# Fitting a nanobody to a mixed surface on a sesame protein

How do you cover a patch of protein that is partly oily, partly polar and partly charged? Nonpolar side chains need close-fitting neighbours, while polar groups need partners to replace the water they lose. That is the problem posed by a site of helices and loops on a retrotransposon gag domain-containing protein from Sesamum.

The target: MGAPVEEQPGISFTEEVMKNELPVNYRTPAVAGYDGTTDPQEHLSRFENAALLHRYTDGIKCRVFVTTFARAAQQWFNQLPPAVIGNFREFHSLFLHSSQAAGSIRRPS

The starting nanobody: QVQLVESGGGVVQPGRSLRLSCAASGFTSDINIMGWYRQAPGKQRELVASILVVSGRTNYADSVKGRFTISRDNSKNTMYLQMNSLKPEDTAVYYCATLELRFGGRGPVRHWGQGTQVTVSS

Computed backbone of the complex, before any changes:
């Protein structure tokens, strides 16, 4: 017997994150898309370097980071409950936690 | 296997309080999110409150904000829902749930308790 249908109406970011408007000088980061099959730590590091270069604020980092997702990573994000991510530190931790829980990629610390 | 056991449901008058408990057992290191859902007769199961494991951030349905509080005791793998100022519309079966979500295309793993009845009536 399958579980009842869950309503998933909202975005996984809090309203505080969602209120961040793209800056006038927004540029798409020069970071390869992440499909869930490669090293998540490396993807994070490349994204954070791009974010530093473009001076993204915390909320913009959250919103732009998800735009780098494809395939399994996008599916993973879409299945998160609404309003669970309130800042990039949380997103960073959740992203790494979910990749380490997969068991295929292990890193100390 | 994660196993979830709810307790603390019952029949109460409007304006009173109840505290639900959810004891989790099994391997919980892979769990991303813990939460409480409820299902009233004839309605879809809905999220009431959730807590993000990595940070402790909580989220609440608008209908319970300010009245309900989710919390967790990490040392005992126990999650709580403190329900204050109960209203008849809070009557439902309450389920605790966990979400394990991994990369790699295996899809989400959801664990559900069997539920505990909460009835608010005069």
């Amino acid at each position: 017997m399958g579980a009842p249908v869950e309503e998933q109406p909202g975005i996984s970011f809090t309203e505080e994150v969602m209120k961040n408007e793209l800056p006038v000088n927004y540029r798409t980061p020069a970071v390869a898309g992440y499909d869930g099959t490669t090293d998540p730590q490396e993807h994070l590091s490349r994204f954070e370097n791009a974010a530093l270069l473009h001076r993204y604020t915390d909320g913009i980092k959250c919103r732009v980071f998800v735009t780098t997702f494809a395939r399994a990573a996008q599916q993973w994000f879409n299945q998160l409950p609404p309003a669970v991510i309130g800042n990039f530190r949380e997103f960073h931790s959740l992203f790494l936690h979910s990749s380490q829980a997969a068991g295929s990629i292990r890193r100390p610390s | 296997q994660v196993q979830l056991v709810e307790s603390g449901g019952g029949v109460v008058q409007p304006g009173r309080s109840l505290r639900l408990s959810c004891a989790a057992s099994g391997f919980t290191s892979d769990i991303n999110i813990m939460g409480w859902y409820r299902q009233a007769p004839g309605k879809q199961r809905e999220l009431v409150a959730s807590i993000l494991v990595v940070s402790g951030r909580t989220n609440y349905a608008d209908s319970v904000k300010g009245r309900f509080t989710i919390s967790r005791d990490n040392s005992k793998n126990t999650m709580y829902l403190q329900m204050n100022s109960l209203k008849p519309e809070d009557t439902a079966v309450y389920y605790c749930a966990t979400l394990e979500l991994r990369f790699g295309g295996r899809g989400p793993v959801r664990h559900w308790g069997q539920g505990t009845q909460v009835t608010v009536s005069s």

Every structure and outcome here comes from computation, with nothing measured at the bench. Residues are numbered sequentially along each chain, not by an antibody scheme. Each candidate is built from and compared with the current lead, the best design so far. CDR1, CDR2 and CDR3 are the nanobody's binding loops.

## 1. R57Q

In CDR2, R57 rests against target G86 and forms a salt bridge with target E90. If we swap in R57Q, does the binder hold on any differently?

Yes, its predicted hold is far weaker. The candidate cannot be placed reliably, so its contacts are unknown. Glutamine is shorter and uncharged, which suggests that arginine's reach and positive charge matter here.

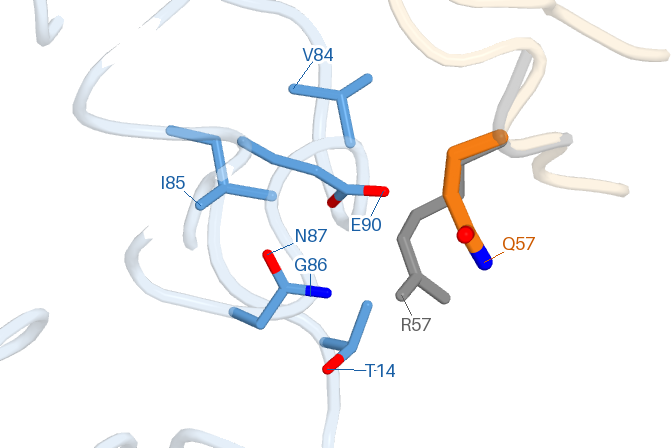
R57Q laid onto the earlier pose, with the old side chain gray, the new one orange and target residues, including G86 and E90, blue. Each close-up shows one of several predicted models, with close polar atoms joined by dashes; only those that persist from model to model count as bonds in the text.

## 2. R102G and R110L

In CDR3, R102 lies against target A101, and R110 grazes target Q79. Does a candidate with R102G and R110L retain, exceed or fall short of the current lead's binding?

It is predicted to fall short. G102 only brushes the target, and L110 makes no lasting contact. Binder F103 gains target A73, but binder N32 loses its hydrogen bond to target S98. Glycine may loosen the loop, though either edit could be responsible.

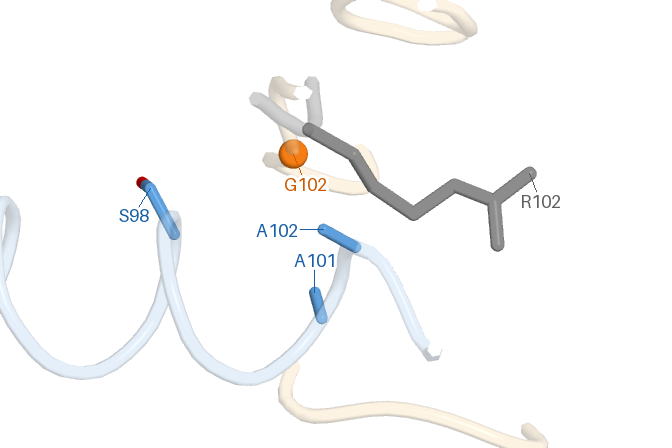
R102G beside target S98, A101 and A102.

## 3. V54F

V54 in CDR2 sits against target S93, L94 and H97. Does V54F strengthen or weaken the complex?

It greatly weakens the modelled complex, and no dependable pose emerges. Both side chains are nonpolar, so size is the likely problem: a phenyl ring may not fit this close to the target helix.

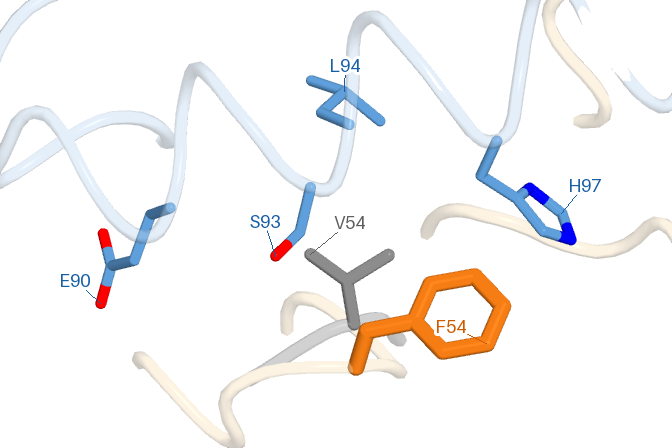
V54F beside target E90, S93, L94 and H97.

## 4. N32P

N32 in CDR1 touches target L94 and hydrogen-bonds to target S98. With N32P swapped in, does the binder's grip change?

Yes, it is predicted to hold better, and this candidate becomes the current lead. P32 meets target L94 and H97, and the binder shifts. Its I33, L47 and L52 gain contacts with target L94, P82 and V84, respectively, while its S29 loses a backbone hydrogen bond to target H97. Proline restricts the backbone and may set the loop in a shape that improves nonpolar packing.

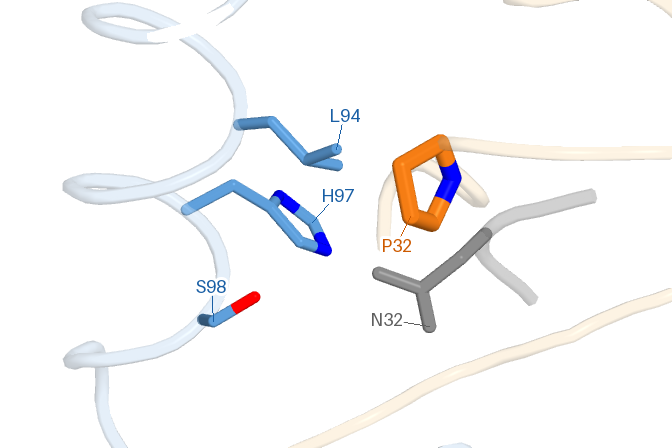
N32P beside target L94, H97 and S98.

## 5. L101I and P108N

In CDR3, L101 contacts target W76 and L80, and P108 contacts target Q79. Do L101I and P108N leave binding above, below or level with the current lead's?

Predicted binding is about level, and the edits are not kept. I101 keeps both partners, while N108 adds a hydrogen bond to target Q79. Isoleucine probably substitutes well for leucine, and the new bond may only repay the cost of displacing water.

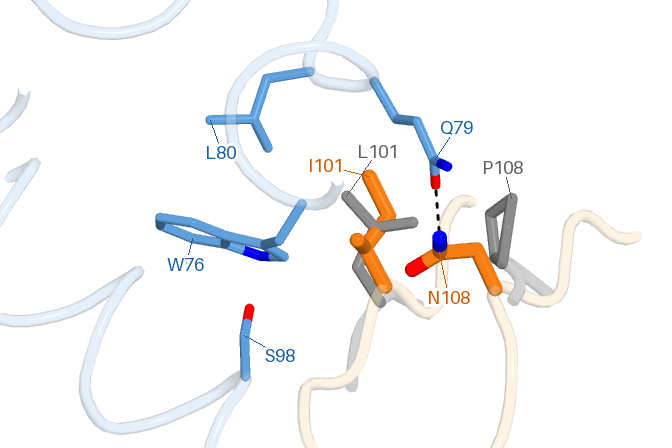
L101I and P108N with target W76, Q79 and L80.

## 6. S55Y and L101Y

S55 in CDR2 hydrogen-bonds to target E90, and binder L101 leans on target W76 and L80. Do S55Y and L101Y make the complex stronger or weaker?

The computed complex is weaker. Y55 lies along target R89, E90 and S93 without the hydrogen bond, and Y101 meets target A72 and W76. Binder L52 loses target V84, and binder V54 loses target S93. Either bulky ring could be pushing the binder out of position.

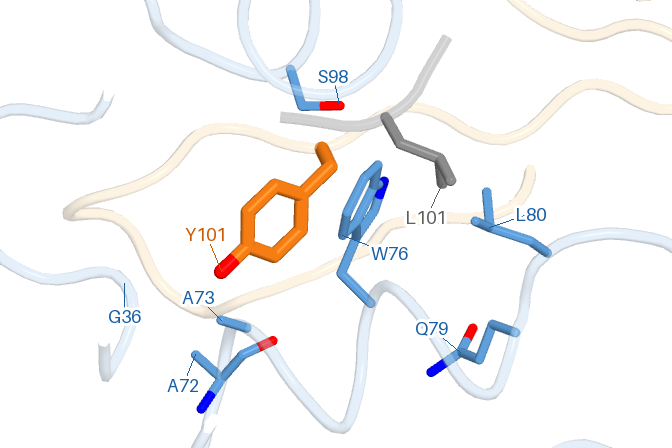
L101Y among target A72, W76, Q79 and L80.

## 7. L52V

L52 in CDR2 spans target V84, E90 and L94. If we swap in L52V, does the hold change?

Yes, the binder is predicted to lose some hold. V52 reaches only target V84. The shifted pose gains contacts elsewhere, but binder S55 loses its hydrogen bond to target E90, and binder I33 parts from target V84. Leucine's extra length seems to bridge the target's loop and helix.

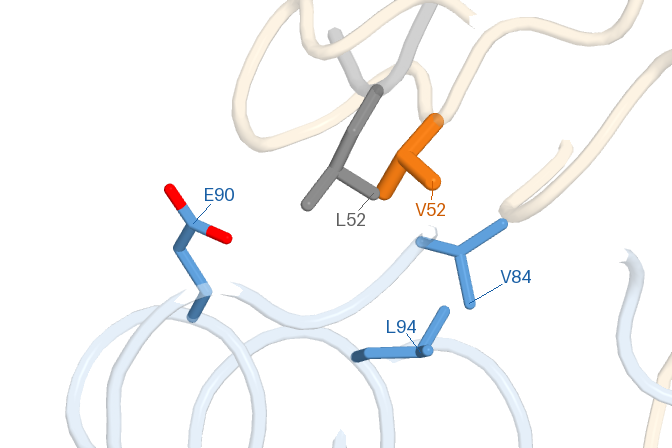
L52V beside target V84, E90 and L94.

## 8. P32N and L99I

Binder P32 rests on target L94 and H97, and L99 in CDR3 on target P81. With P32N and L99I, does binding match, exceed or fall short of the current lead's?

The prediction falls short. I99 still touches target P81, but N32 keeps only target L94. Undoing the helpful proline edit is the likeliest cause, although L99I is not tested alone.

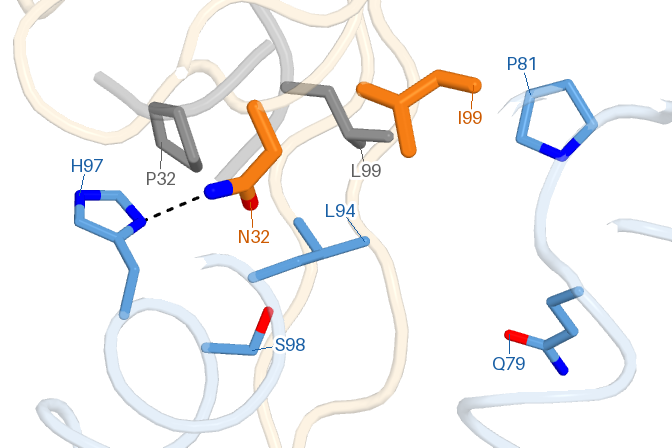
P32N and L99I with target P81, L94 and H97.

## 9. F27Y and T28S

In CDR1, F27 has no regular target partner, and T28 skims target S104 and I105. Do F27Y and T28S strengthen or weaken the complex?

They are predicted to do neither, and the current lead stays. The pose shifts, with both new residues grazing target A101 and S28 also grazing target S104. These conservative edits probably lie too near the rim to matter much.

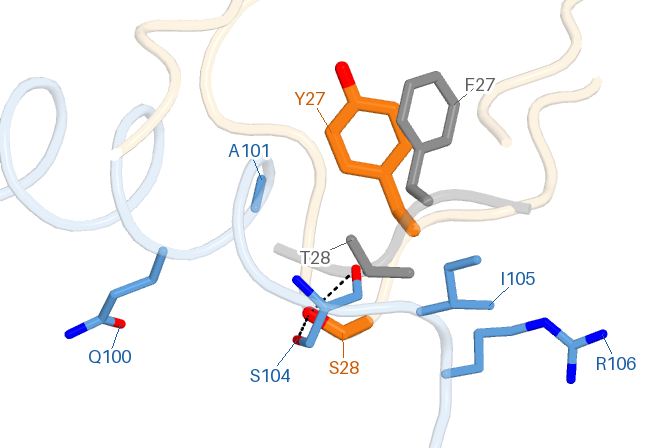
F27Y and T28S near target A101, S104 and I105, with the old binder laid onto the new pose.

## 10. P32N and R102H

Binder P32 contacts target L94 and H97, while binder R102 lightly touches target S98 and Q100. Does the binder hold on differently with P32N and R102H?

Yes, its modelled hold is weaker. N32 and the backbone of binder S29 hydrogen-bond to target H97, and H102 meets target A101. However, binder I33 loses target V84 and L94, and binder L52 also loses target V84. The added bonds apparently cannot replace the packing that proline supports, though R102H may contribute.

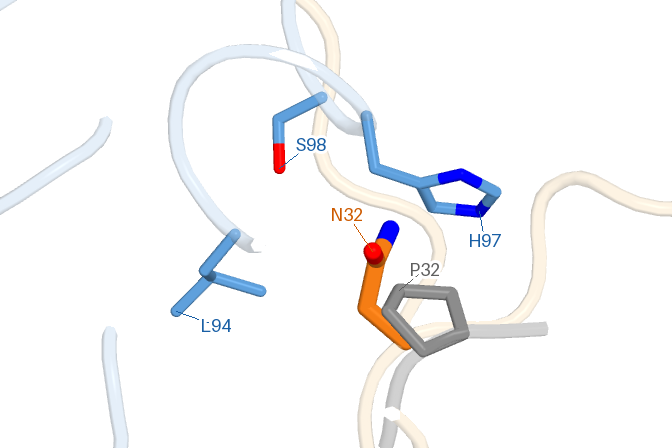
P32N beside target L94, H97 and S98.

## 11. P32H and V54N

Binder P32 and V54 face the same helix, the first at target L94 and H97, the second at target S93. Does a candidate with P32H and V54N retain, exceed or fall short of the current lead's binding?

It is predicted to fall far short, with no pose reliable enough to interpret. Histidine adds bulk and removes proline's constraint, while asparagine puts a polar amide at a nonpolar position. Either could spoil the fit.

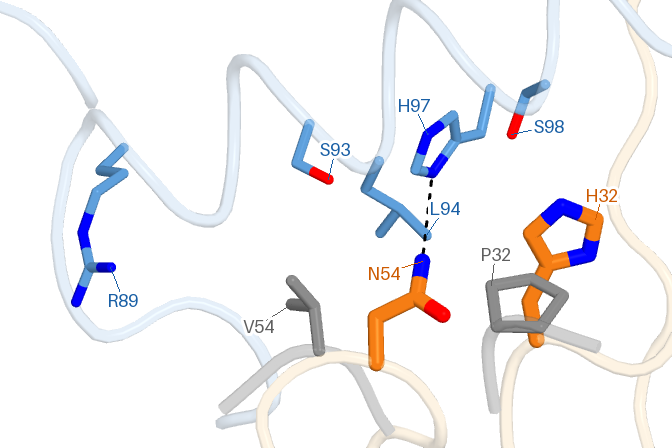
P32H and V54N with target S93, L94 and H97.

## 12. P32L and L101F

Binder P32 sits on target L94 and H97, and binder L101 on target W76 and L80. Do P32L and L101F strengthen or weaken the complex?

They weaken the predicted complex sharply. Yet in the shifted pose both positions keep their partners, with L32 adding target S98 and F101 adding target Q79. The contacts do not explain the loss. Crowding or a less constrained CDR1 might.

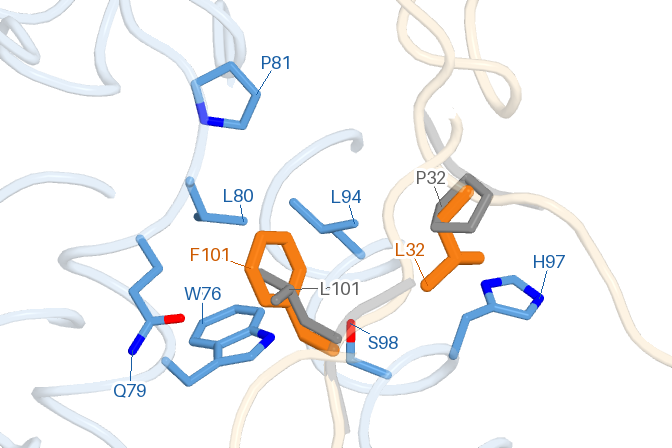
P32L and L101F with target W76, L80, L94 and H97.

## 13. E100V

E100 in CDR3 makes no persistent contact with the target. If we swap in E100V, is the grip any different?

Not really: the predicted hold is about the same, and the edit is left behind. V100 does reach target A102, but touching an alanine probably buries too little surface to matter.

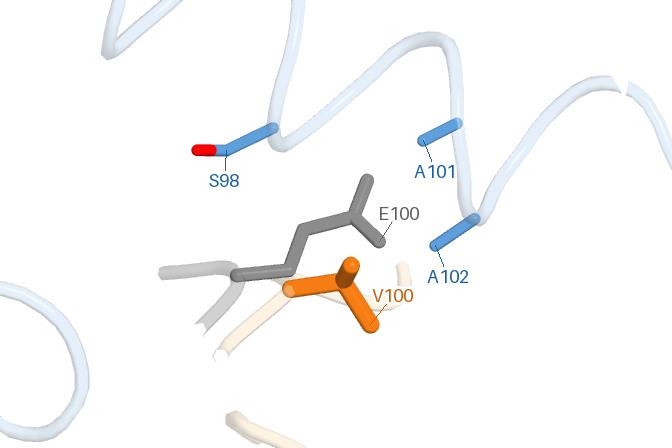
E100V near target S98, A101 and A102, with the old binder laid onto the new pose.

## 14. H111T

H111 in CDR3 also lacks a consistent target partner. Does the H111T candidate match, beat or trail the current lead's binding?

It roughly matches it in the prediction and is not adopted. T111 finds no partner either, which may explain the indifference, even though the pose shifts and some other contacts change.

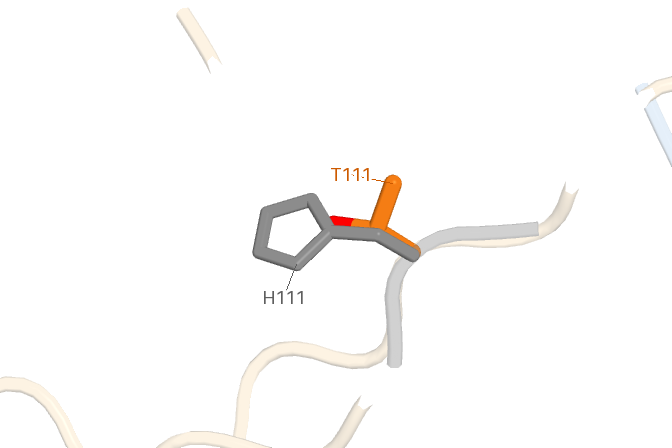
H111T with the old binder laid onto the new pose and no target residue close enough to draw.

## 15. D30E and F103D

D30 in CDR1 just brushes target H97. F103 in CDR3 nestles among target Y34, G36, W76, F95, S98 and S99. Do D30E and F103D strengthen or weaken the complex?

They strengthen the modelled complex, and both join N32P in the current lead. E30 still only brushes target H97, and D103 merely grazes target G36. The binder shifts, bringing its L101 against target A73 and giving up contacts with target G86 and A83.

These contacts do not readily explain a gain. Removing the ring may let CDR3 settle more comfortably, but neither edit can be credited alone.

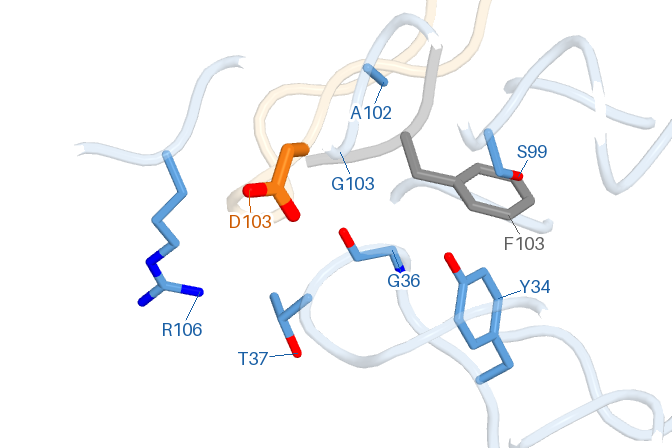
F103D near target Y34, G36, S99 and R106.

## 16. R102Q

Binder R102 now makes only glancing contact with target G36. Does swapping in R102Q change the hold?

Not really: predicted binding is much as before, so arginine stays. Q102 makes the same light contact, suggesting that positive charge contributes little here.

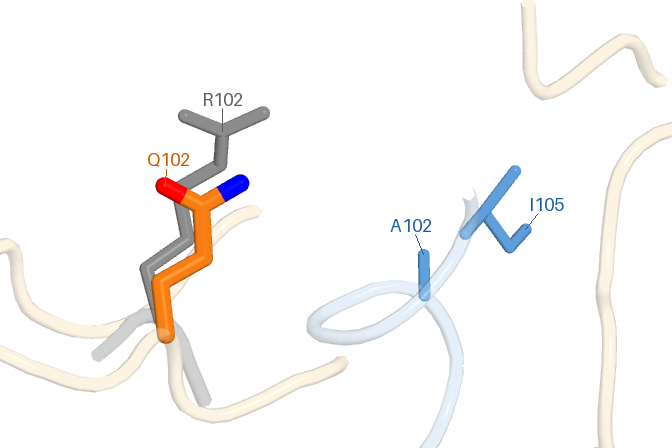
R102Q near target A102 and I105.

## 17. I33M

I33 in CDR1 lies against target P81, V84 and L94. Does the I33M candidate retain, exceed or fall short of the current lead's binding?

It is predicted to retain it, and the current lead stands. M33 keeps target P81 and V84 and trades target L94 for L80. This patch seems able to accept either nonpolar side chain.

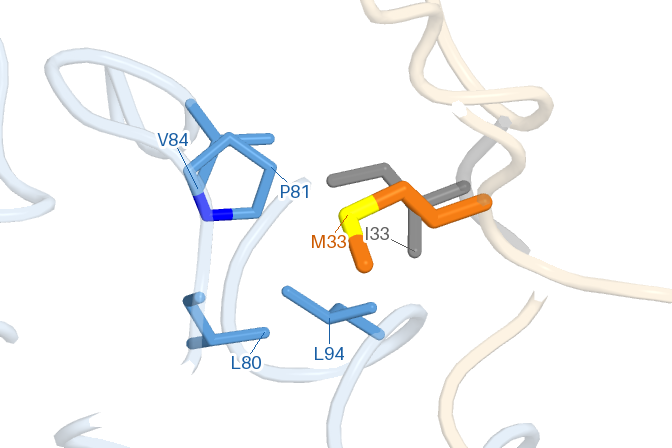
I33M among target L80, P81, V84 and L94.

## What this target wants

The best design carries D30E, N32P and F103D. Its predicted binding is far better than the starting nanobody's, though confidence in the modelled interface is only moderate.

Its sequence: QVQLVESGGGVVQPGRSLRLSCAASGFTSEIPIMGWYRQAPGKQRELVASILVVSGRTNYADSVKGRFTISRDNSKNTMYLQMNSLKPEDTAVYYCATLELRDGGRGPVRHWGQGTQVTVSS

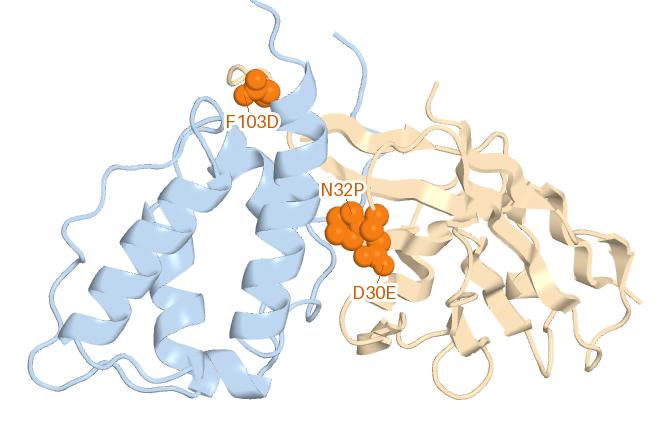
The final complex, with the target pale blue, the binder pale orange and the side chains changed by D30E, N32P and F103D as orange spheres.

The predictions favor close nonpolar packing over target P81, V84 and L94. On the binder, that means proline at 32, isoleucine or methionine at 33, leucine's reach at 52 and a compact valine at 54. They also favor polar partners for target E90: a salt bridge from binder R57 and, less certainly, a hydrogen bond from binder S55.

Binder L99, L101 and P108 cover the area around target W76, where an aliphatic side chain at 101 looks safest, since both candidates with a ring there fare worse, each alongside another edit. Binder E30 and D103 are favored as a pair, while the edits tried at binder positions 27, 28, 100 and 111 make little difference.

The predictions argue against replacing binder P32, shortening L52, putting a large ring at 54 or removing the charge of R57. They favor side chains sized to fit this surface over ones that simply touch more of it.